# Reading an antibody interface on MLL3, side chain by side chain

An aspartate sits in a loop of the target, just after a cysteine, and faces both chains of an antibody Fv. What should the antibody place around it, and across the neighbouring surface? The target is a segment of myeloid/lymphoid or mixed-lineage leukemia protein 3 homolog (MLL3).

Target sequence: GSSGSSGANCAVCDSPGDLLDQFFCTTCGQHYHGMCLDIAVTPLKRAGWQCPECKVCQNCKQSGEDSKMLVCDTCDKGYHTFCLQPVMKSVPTNGWKCKNCRICISGPSSG

Starting Fv: VH: QVQLLESGAELARPGASVKLSCKASGYINRYDNAQWVRQRPGQGLEWIGAILPVLNIKRYSQKFKGKATLTADTSSSTASMQLSSLASEDSAVYYCARSHNNREYWGQGTSVTVSS VL: DIQMTQSPSSLSASLGGKVTITCKANQDVKKYVAWYQHKPGKGPRLLIYYASTLQSGISSRFSGSGSGRDYSFSISNLEPEDAATYYCLQKGYTADTFGGGTKLEIK

Folding the sequences together gives this model.
Amino acid sequence: GSSGSSGANCAVCDSPGDLLDQFFCTTCGQHYHGMCLDIAVTPLKRAGWQCPECKVCQNCKQSGEDSKMLVCDTCDKGYHTFCLQPVMKSVPTNGWKCKNCRICISGPSSG
Amino acid sequence: QVQLLESGAELARPGASVKLSCKASGYINRYDNAQWVRQRPGQGLEWIGAILPVLNIKRYSQKFKGKATLTADTSSSTASMQLSSLASEDSAVYYCARSHNNREYWGQGTSVTVSS
Amino acid sequence: DIQMTQSPSSLSASLGGKVTITCKANQDVKKYVAWYQHKPGKGPRLLIYYASTLQSGISSRFSGSGSGRDYSFSISNLEPEDAATYYCLQKGYTADTFGGGTKLEIK
């Protein structure tokens, strides 16, 4: 192990690399470069991040039914389509934002 | 502690396909990558590609896209590489490796000979 | 699309001496460079990763340095078992690339 601030190796490329471009999965402890997952790294996405293997629906807290799991483009959190209000019958093809991340479109909210 | 059991030497004709395998015995991390490297006679090492089985993420050298196809079976701890449309320049020793956090286990190499 | 130019392609050195091998990338690779030893009949062996970090179990006679595009690898106090071919490897997000290799002979 390194004594510096190089961080642990990315699970995909096995390089320690740029700490500013890394995610840390809070469930399994693995590190991933954003570029290795094709996910832009932002502070919002890094907070409490879960890798694709560990990701659970934020509403029901269950994994599984992966074909019905939407991932928010802004925060990278997962939501089953059947856990949304209203229920979503199909998965969008051009990206998706969860309810919490849509607030910015209407300008500053009351919160 | 980890030993890699590689598939045996292959003799193939031009245009054929072969599938090389690399099975780990003993403990390996669930998030191990498997990677493949070759050495043609009188040449240096060439990196072919790697797969992270748990996420099915694959990386390929541009040279080997369309030539190599990587797969893995996590239940048997086996990684495989299929080489298609074999030509004489594909005659080489092929190495597999399993790695996680720079802990690497390498095979002894598998010879592939393509002859007319 | 990264290219690694490794030099020299071969060299010969005496026991107890020191050698240095270099690799130059065609773009900034941010220290994502590893160094490998390869002997006939065996798989490659990782010696150095992230430009300068010594792999566990590898002698401190091996060392690496560099940044940006320019990387160096050295072996001090040469021993007979150091006769091998050495490679740099650039580790990329989508693909890795070996340098051309350096064959080291010990007199």
């Amino acid at each position: 192990g390194s004594s510096g601030s190089s961080g642990a190796n990315c699970a995909v490329c096995d390089s320690p690399g740029d700490l500013l471009d890394q995610f840390f999965c809070t469930t399994c402890g693995q590190h991933y470069h954003g570029m290795c997952l094709d996910i832009a790294v932002t502070p919002l996405k890094r907070a409490g991040w879960q890798c694709p293997e560990c990701k659970v629906c934020q509403n029901c807290k269950q994994s599984g039914e992966d074909s019905k799991m939407l991932v928010c483009d802004t925060c990278d959190k997962g939501y089953h389509t059947f856990c949304l209000q209203p229920v979503m019958k199909s998965v969008p093809t051009n990206g998706w934002k969860c309810k919490n991340c849509r607030i910015c479109i209407s300008g500053p909210s009351s919160g | 502690q980890v030993q890699l059991l590689e598939s045996g030497a292959e003799l193939a004709r031009p245009g054929a396909s072969v599938k090389l395998s690399c099975k780990a015995s003993g403990y390996i991390n669930r998030y191990d990558n498997a990677q493949w490297v070759r050495q043609r006679p009188g040449q240096g090492l060439e990196w072919i590609g790697a797969i992270l089985p748990v996420l099915n993420i694959k990386r390929y050298s541009q040279k080997f896209k369309g030539k190599a196809t990587l797969t893995a079976d996590t239940s048997s701890s086996t990684a495989s590489m299929q080489l298609s449309s074999l030509a004489s320049e594909d005659s080489a020793v092929y190495y597999c490796a399993r790695s996680h956090n720079n802990r690497e286990y390498w095979g002894q190499g598998t010879s592939v000979t393509v002859s007319s | 699309d990264i290219q690694m130019t490794q030099s020299p392609s071969s060299l010969s050195a005496s026991l107890g001496g020191k050698v240095t091998i270099t690799c130059k990338a065609n773009q900034d690779v941010k220290k994502y460079v590893a160094w490998y030893q390869h002997k006939p009949g065996k798989g490659p062996r990782l010696l150095i990763y992230y430009a300068s970090t010594l792999q566990s179990g590898i002698s401190s006679r091996f060392s690496g340095s560099g940044s940006g595009r320019d990387y160096s690898f050295s072996i001090s106090n040469l021993e007979p078992e150091d006769a091998a071919t050495y490679y740099c490897l650039q580790k990329g997000y989508t693909a890795d690339t070996f340098g051309g290799g350096t064959k080291l002979e010990i007199k």

Every structure and verdict here comes from computation, and no affinity has been measured. HC and LC mark the antibody's heavy and light chains, each numbered sequentially. Each mutant is compared with the parent, the best design up to that point.

## HC L52Y

What does a tyrosine do at this CDR-H2 position? The mutant underperforms in silico. The parent's leucine rests on target A11 and V12, a small nonpolar patch. Tyrosine adds a ring and a hydroxyl, but the mutant cannot be placed reliably, so contacts leave the result unexplained.

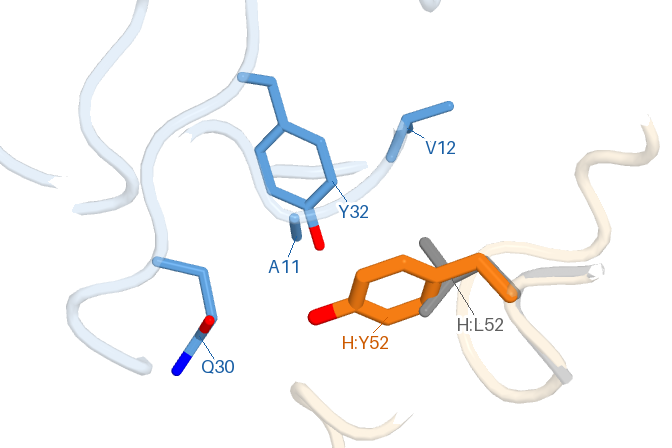
HC L52Y is overlaid on the parent's pose near target A11, V12 and Y32, with the old side chain gray, the new one orange and target residues blue. Each close-up shows one of several predicted models, with close polar atoms joined by dashes; the text counts only contacts that most of the models share.

## HC V54L/LC Y32W

How do larger side chains fare in CDR-H2 and CDR-L1? Predicted binding is weaker. In the parent, HC V54 touches target E53, and LC Y32 lies against target S15 and G17. Either enlargement might crowd its partners, though the mutant's pose is too uncertain to tell.

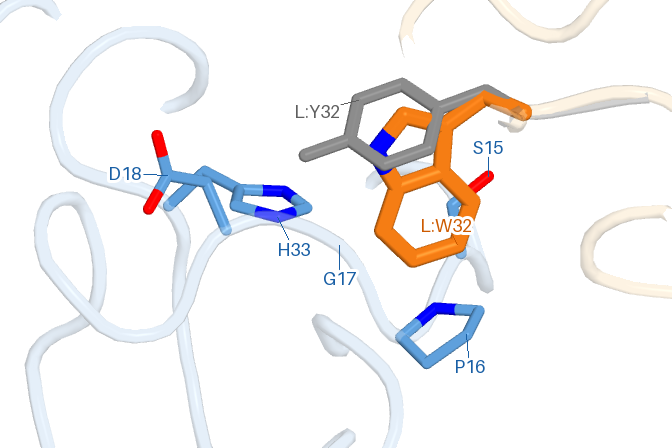
LC Y32W is overlaid on the parent's pose beside target S15 through D18.

## HC R59Y/LC Y32F

Suppose CDR-H2 gains a ring while CDR-L1 loses a hydroxyl? The pair is expected to reduce affinity. HC R59 normally leans on target C13, and tyrosine replaces its flexible, charged chain with a rigid one. LC F32 leaves a less polar ring for the loop around target S15. No dependable pose emerges, and either substitution could be responsible.

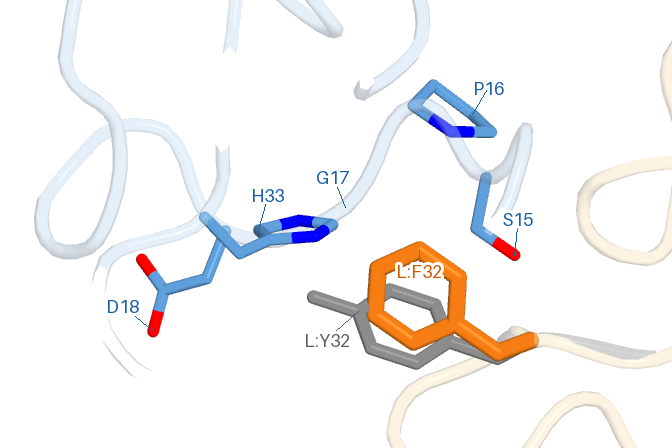
LC Y32F appears on the parent's pose with target S15, G17 and D18.

## HC N101L/LC Y50R/LC K91T

What follows from changing CDR-H3, CDR-L2 and CDR-L3 together? Predicted affinity is lower. In the parent, the backbone of HC N101 hydrogen-bonds to target D14, the aspartate of that loop. LC K91 also touches it, while LC Y50 meets target P16. Removing a positive charge beside the aspartate may hurt, but the binding mode is unresolved and the effects cannot be separated.

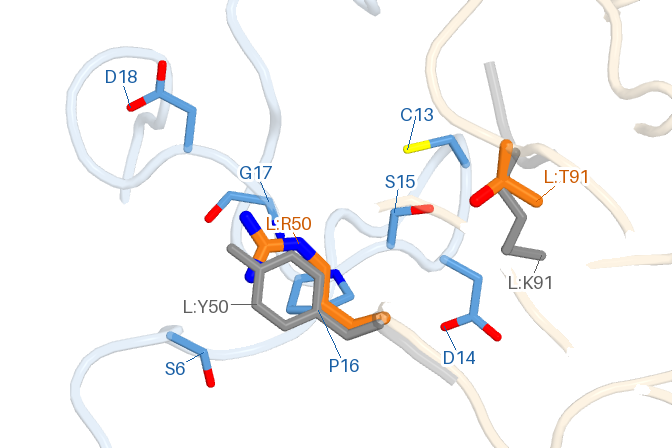
LC K91T and LC Y50R are superimposed on the parent's pose along target C13 through D18.

## LC Y50Q

What about glutamine in CDR-L2? This mutant outperforms the parent in silico and takes its place. Glutamine lies against target P16, just as tyrosine does, so that contact needs no aromatic ring. A slimmer, flexible side chain may fit the loop more easily, although the unchanged contact does not explain the gain.

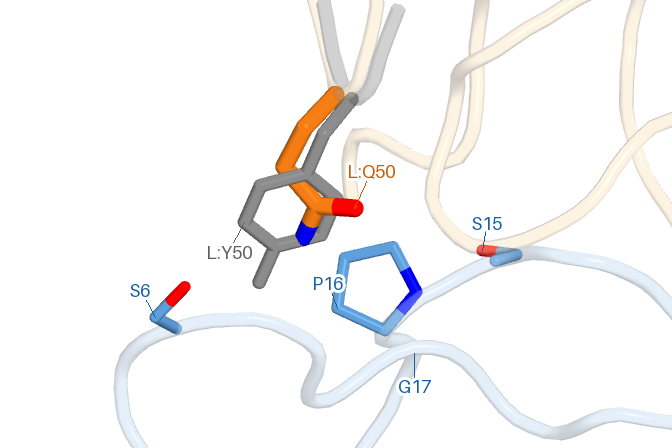
LC Y50Q is shown with target S15, P16 and G17.

## HC Y31F/HC N102V

How does the design respond to less polar side chains in CDR-H1 and CDR-H3? Together they are predicted to diminish binding. The parent's HC Y31 rests against target C28 and Q30. HC N102 hydrogen-bonds to target N9 and, through its backbone, to target D14. Valine has no polar side-chain group to offer, a plausible cost, but there is no trustworthy pose and the phenylalanine may contribute too.

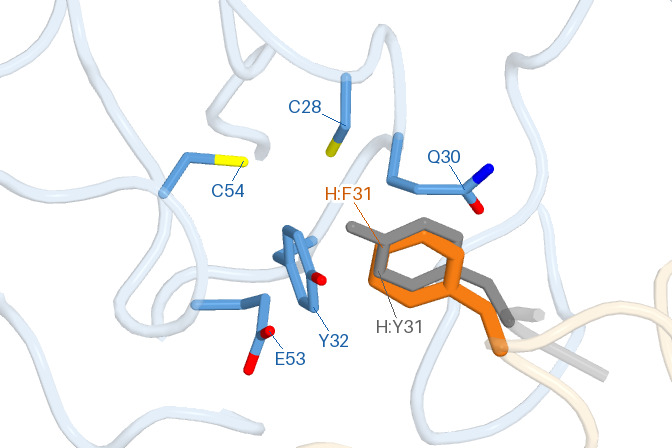
HC Y31F is shown near target C28, Q30 and Y32.

## HC L52N/LC Y93D

And if CDR-H2 and CDR-L3 each take a small polar residue? Predicted binding is much weaker. HC L52 covers target A11 and V12, while the ring of LC Y93 spreads across target H33, M35 and C36. The mutant finds no convincing pose. Both patches are largely nonpolar, and short, water-loving side chains probably cover them poorly.

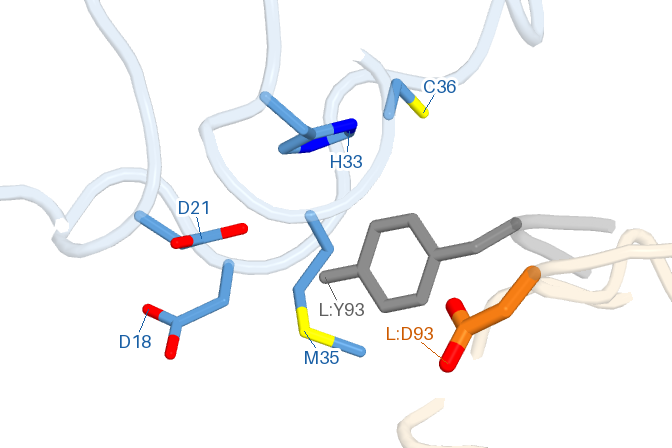
LC Y93D is laid over the parent's pose near target D21, H33, M35 and C36.

## HC R30I/HC R59S/LC Y93N

What happens when isoleucine, serine and asparagine enter CDR-H1, CDR-H2 and CDR-L3? The mutant underperforms badly in silico. Isoleucine cannot form the salt bridge from HC R30 to target E53. Serine is far shorter than HC R59, which in this parent reaches target V12 and C13, and LC 93 again loses its ring. Any of these could matter, and the complex is too uncertain to apportion blame.

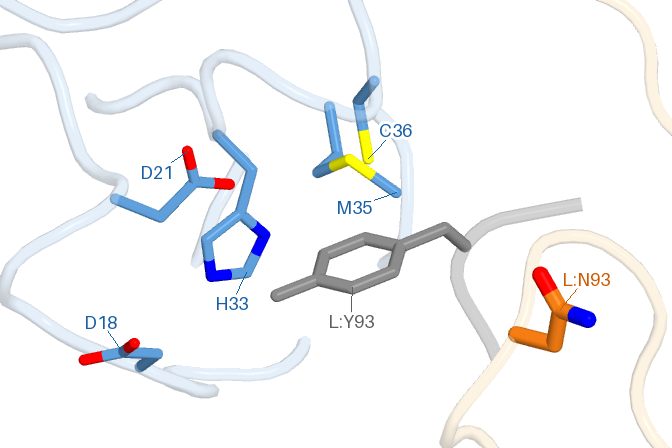
LC Y93N is set on the parent's pose beside target H33, M35 and C36.

## HC Y31H/HC L52Y/LC Y32D

Where do histidine in CDR-H1, tyrosine in CDR-H2 and aspartate in CDR-L1 lead? Predicted affinity is much higher, and this mutant becomes the parent.

HC Y52 keeps the leucine's contacts with target A11 and V12, and also reaches target Y32, both touching it and hydrogen-bonding to it. HC H31 stays against target Q30 but lets go of target C28. LC Y32, which in the outgoing parent touches target G17 and bonds to the backbone of target D18, gives way to an aspartate that hydrogen-bonds to target S15. Elsewhere, HC N33 and HC N101 lose hydrogen bonds to the backbones of target A11 and N9, respectively.

The new polar pairings may outweigh those losses, but no single substitution can claim the gain. HC L52Y alone underperforms in the starting design, so its value apparently depends on its surroundings.

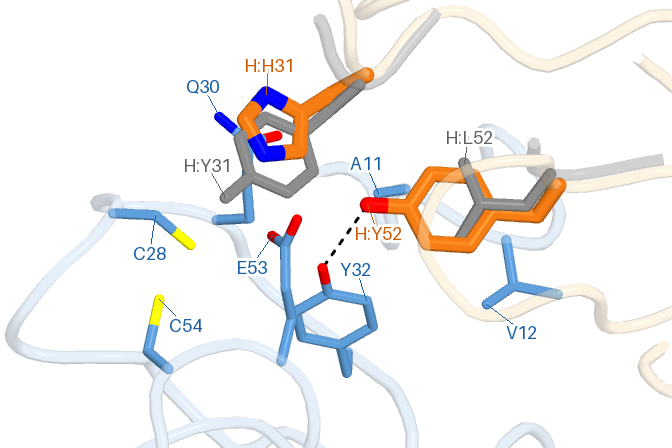
HC Y31H and HC L52Y are shown with target A11, V12, C28, Q30 and Y32.

## HC N102S

How does serine compare with asparagine in CDR-H3? It is expected to reduce affinity sharply. HC N102 bonds to target N9 and, by its backbone, to target D14. Serine is polar too, but shorter, and may fail to reach target N9. That remains an inference, since the mutant cannot be positioned with confidence.

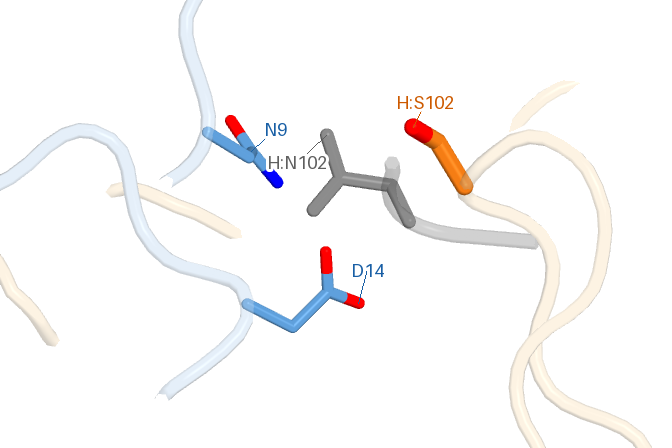
HC N102S is overlaid on the parent's pose next to target N9 and D14.

## HC H100L

What does leucine do earlier in the same loop? Predicted binding is far weaker. In this parent, HC H100 only grazes target D14 and Q30, so its contacts hardly account for so large a drop, and the mutant gives no reliable pose. Histidine may suit these polar neighbours better, or help shape CDR-H3.

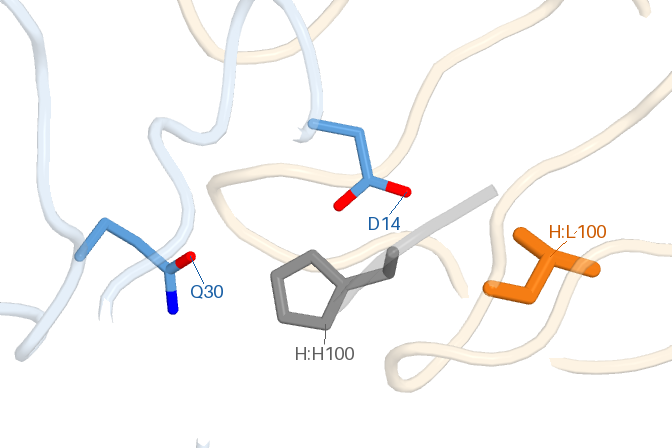
HC H100L is placed on the parent's pose with target D14 and Q30.

## HC N102S/LC K31E

What if the CDR-H3 serine comes with a charge reversal in CDR-L1? The mutant heavily underperforms in silico, and its pose is again uncertain. LC K31 has no persistent target contact in the parent. Serine at HC 102, which faces target N9, is costly on its own and could explain the result, so the glutamate's effect stays unknown.

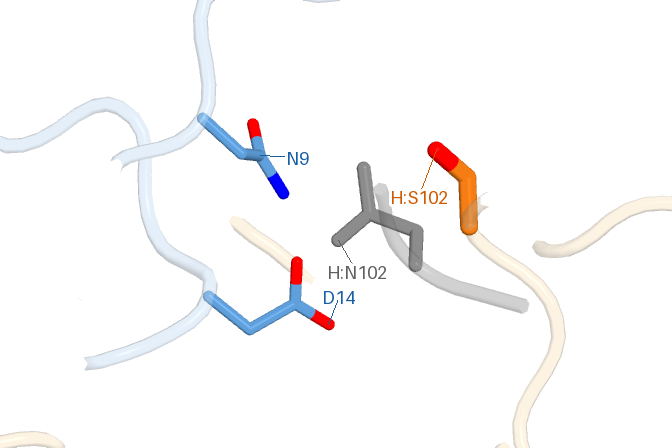
HC N102S is superimposed on the parent's pose near target N9 and D14.

## HC D32S/LC Q55L

How do serine in CDR-H1 and leucine in CDR-L2 fare together? They are predicted to boost binding, and both are carried forward. Neither position contacts the target steadily, before or after. Yet hydrogen bonds appear elsewhere: HC S99 to target D14, HC H100 to target Q30, and LC Y93 to target D21. The effect looks indirect, perhaps from loops settling differently or from less negative charge facing an acidic site, and cannot be assigned to either substitution.

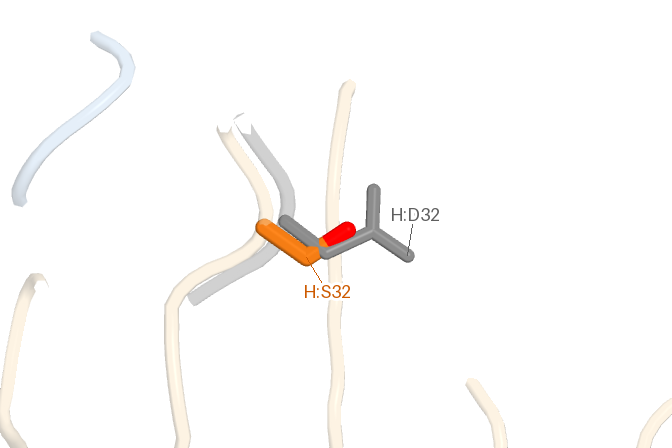
HC D32S is shown with no target residue close enough to draw.

## HC Y52E/HC L55V/LC Q50H

What comes of glutamate and valine in CDR-H2, plus histidine in CDR-L2? Predicted affinity is far lower. Glutamate puts a charge where HC Y52 covers target A11, V12 and Y32. Valine shortens HC L55, which nestles against target Y32, P52 and E53, and histidine replaces the glutamine on target P16. Poorer nonpolar coverage is a reasonable guess, though no credible pose confirms it.

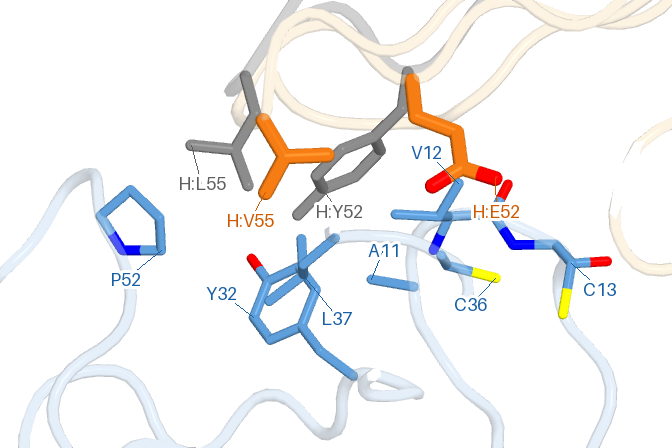
HC Y52E and HC L55V are laid over the parent's pose near target A11, V12, Y32 and P52.

## HC R30F/HC L55V/HC N101L

What if each heavy-chain CDR receives a nonpolar substitution? The combination is predicted to diminish binding greatly. Phenylalanine rules out the salt bridge to target E53, and valine has less reach toward target Y32 and P52. Leucine could in principle keep the backbone bond from HC 101 to target D14, but only if the loop holds its shape. With the pose undetermined, all remain suspects.

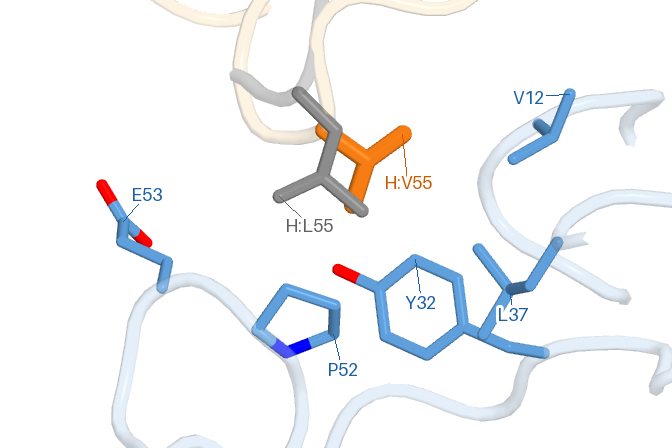
HC L55V appears on the parent's pose beside target Y32, P52 and E53.

## HC I28V/HC S32P/HC Y52L

How do valine and proline in CDR-H1 combine with the original leucine in CDR-H2? Predicted binding is much weaker, with no secure placement on the target. The parent's HC I28 and HC S32 make no lasting target contact, though proline could distort their loop. Leucine cannot reproduce the hydrogen bond from HC Y52 to target Y32, another possible cost.

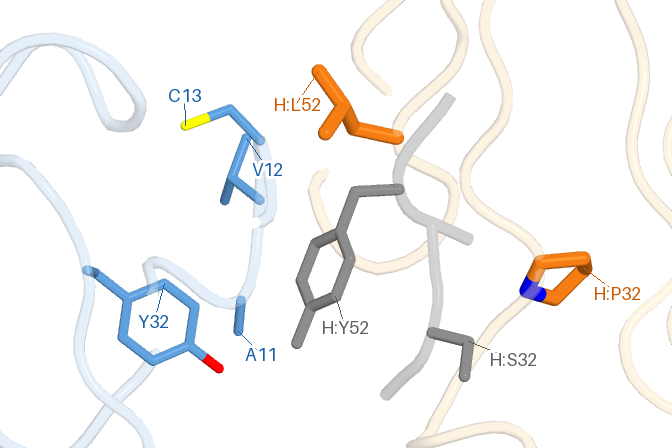
HC Y52L and HC S32P are shown with target A11, V12 and Y32.

## HC R59L

What does leucine offer in place of the CDR-H2 arginine? This substitution is expected to reduce affinity substantially. HC R59 lies against target C13 and makes no salt bridge, so that contact says little about why, and the mutant's pose is unreliable. Arginine's length or charge may matter, which would also fit the mutants carrying tyrosine or serine here.

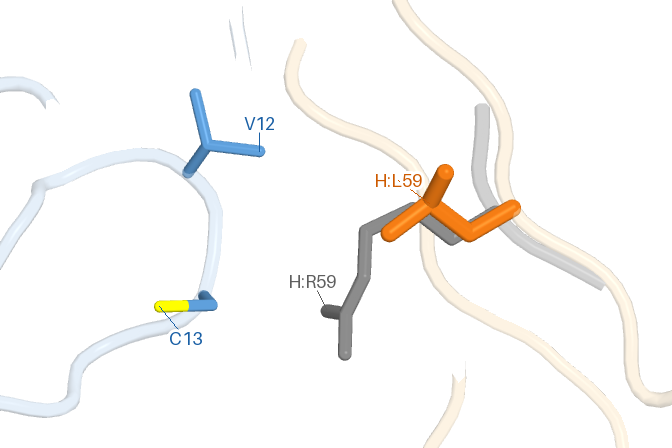
HC R59L is overlaid on the parent's pose by target V12 and C13.

## HC N101Y

What happens with a tyrosine in the middle of CDR-H3? The mutant underperforms in silico by a wide margin. Tyrosine keeps the asparagine's backbone bond to target D14, touches target S6, G7 and N9, and bonds to the backbones of target G7 and N9. But the pose shifts, and hydrogen bonds vanish from HC H100 to target Q30, LC K91 to the target C13 backbone, and LC Y93 to target D21. The local gains seem to come at the expense of the wider fit.

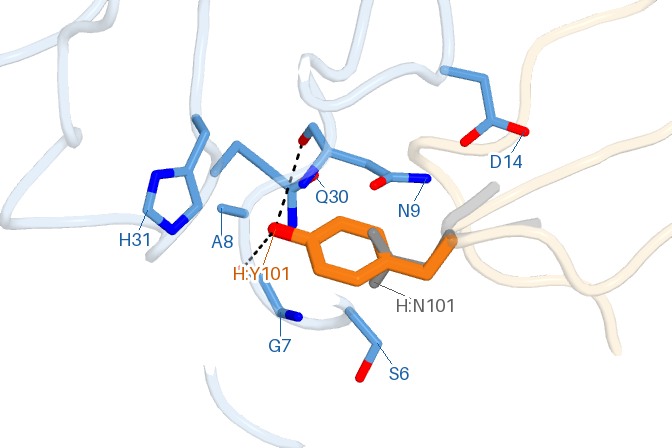
HC N101Y is shown with target S6, G7, N9, D14 and Q30.

## What the target wants

The best design carries HC Y31H/HC D32S/HC L52Y and LC Y32D/LC Y50Q/LC Q55L. Its modelled interface is confident, and its predicted affinity is much higher than that of the starting Fv.

Final Fv: VH: QVQLLESGAELARPGASVKLSCKASGYINRHSNAQWVRQRPGQGLEWIGAIYPVLNIKRYSQKFKGKATLTADTSSSTASMQLSSLASEDSAVYYCARSHNNREYWGQGTSVTVSS VL: DIQMTQSPSSLSASLGGKVTITCKANQDVKKDVAWYQHKPGKGPRLLIYQASTLLSGISSRFSGSGSGRDYSFSISNLEPEDAATYYCLQKGYTADTFGGGTKLEIK

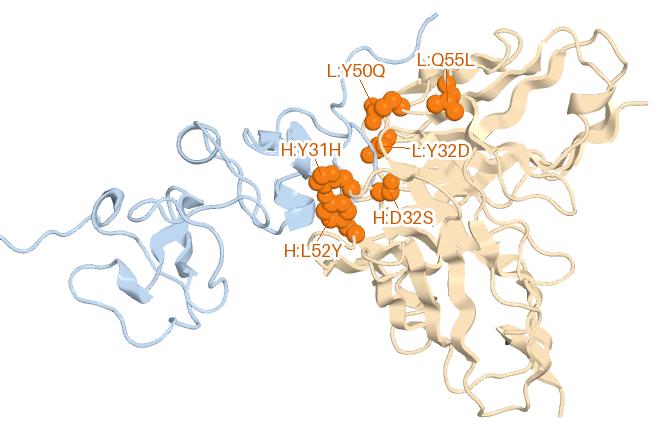
The whole final complex shows the target in pale blue, the binder in pale orange and side chains that differ from the start as orange spheres.

The predictions favor a polar CDR-H3 around target D14, served by HC S99 and the backbones of HC N101 and HC N102. They favor histidine at HC 100 for target Q30 and asparagine at HC 102 for target N9. On the same target loop, glutamine at LC 50 suits P16, and arginine at HC 59 is preferred to leucine beside C13.

Other preferences are less certain, since they rest on combined substitutions. They include tyrosine at HC 52 over target A11, V12 and Y32, alongside histidine at HC 31 and aspartate at LC 32. They also include leucine at HC 55 against target Y32 and P52, arginine at HC 30 for target E53, and tyrosine at LC 93 across target H33, M35 and C36.

The predictions argue against shortening HC 102, making HC 100 nonpolar, or putting small polar residues on the nonpolar patches. They also disfavor a bulky ring at HC 101, where new contacts come with a shifted pose and lost bonds elsewhere.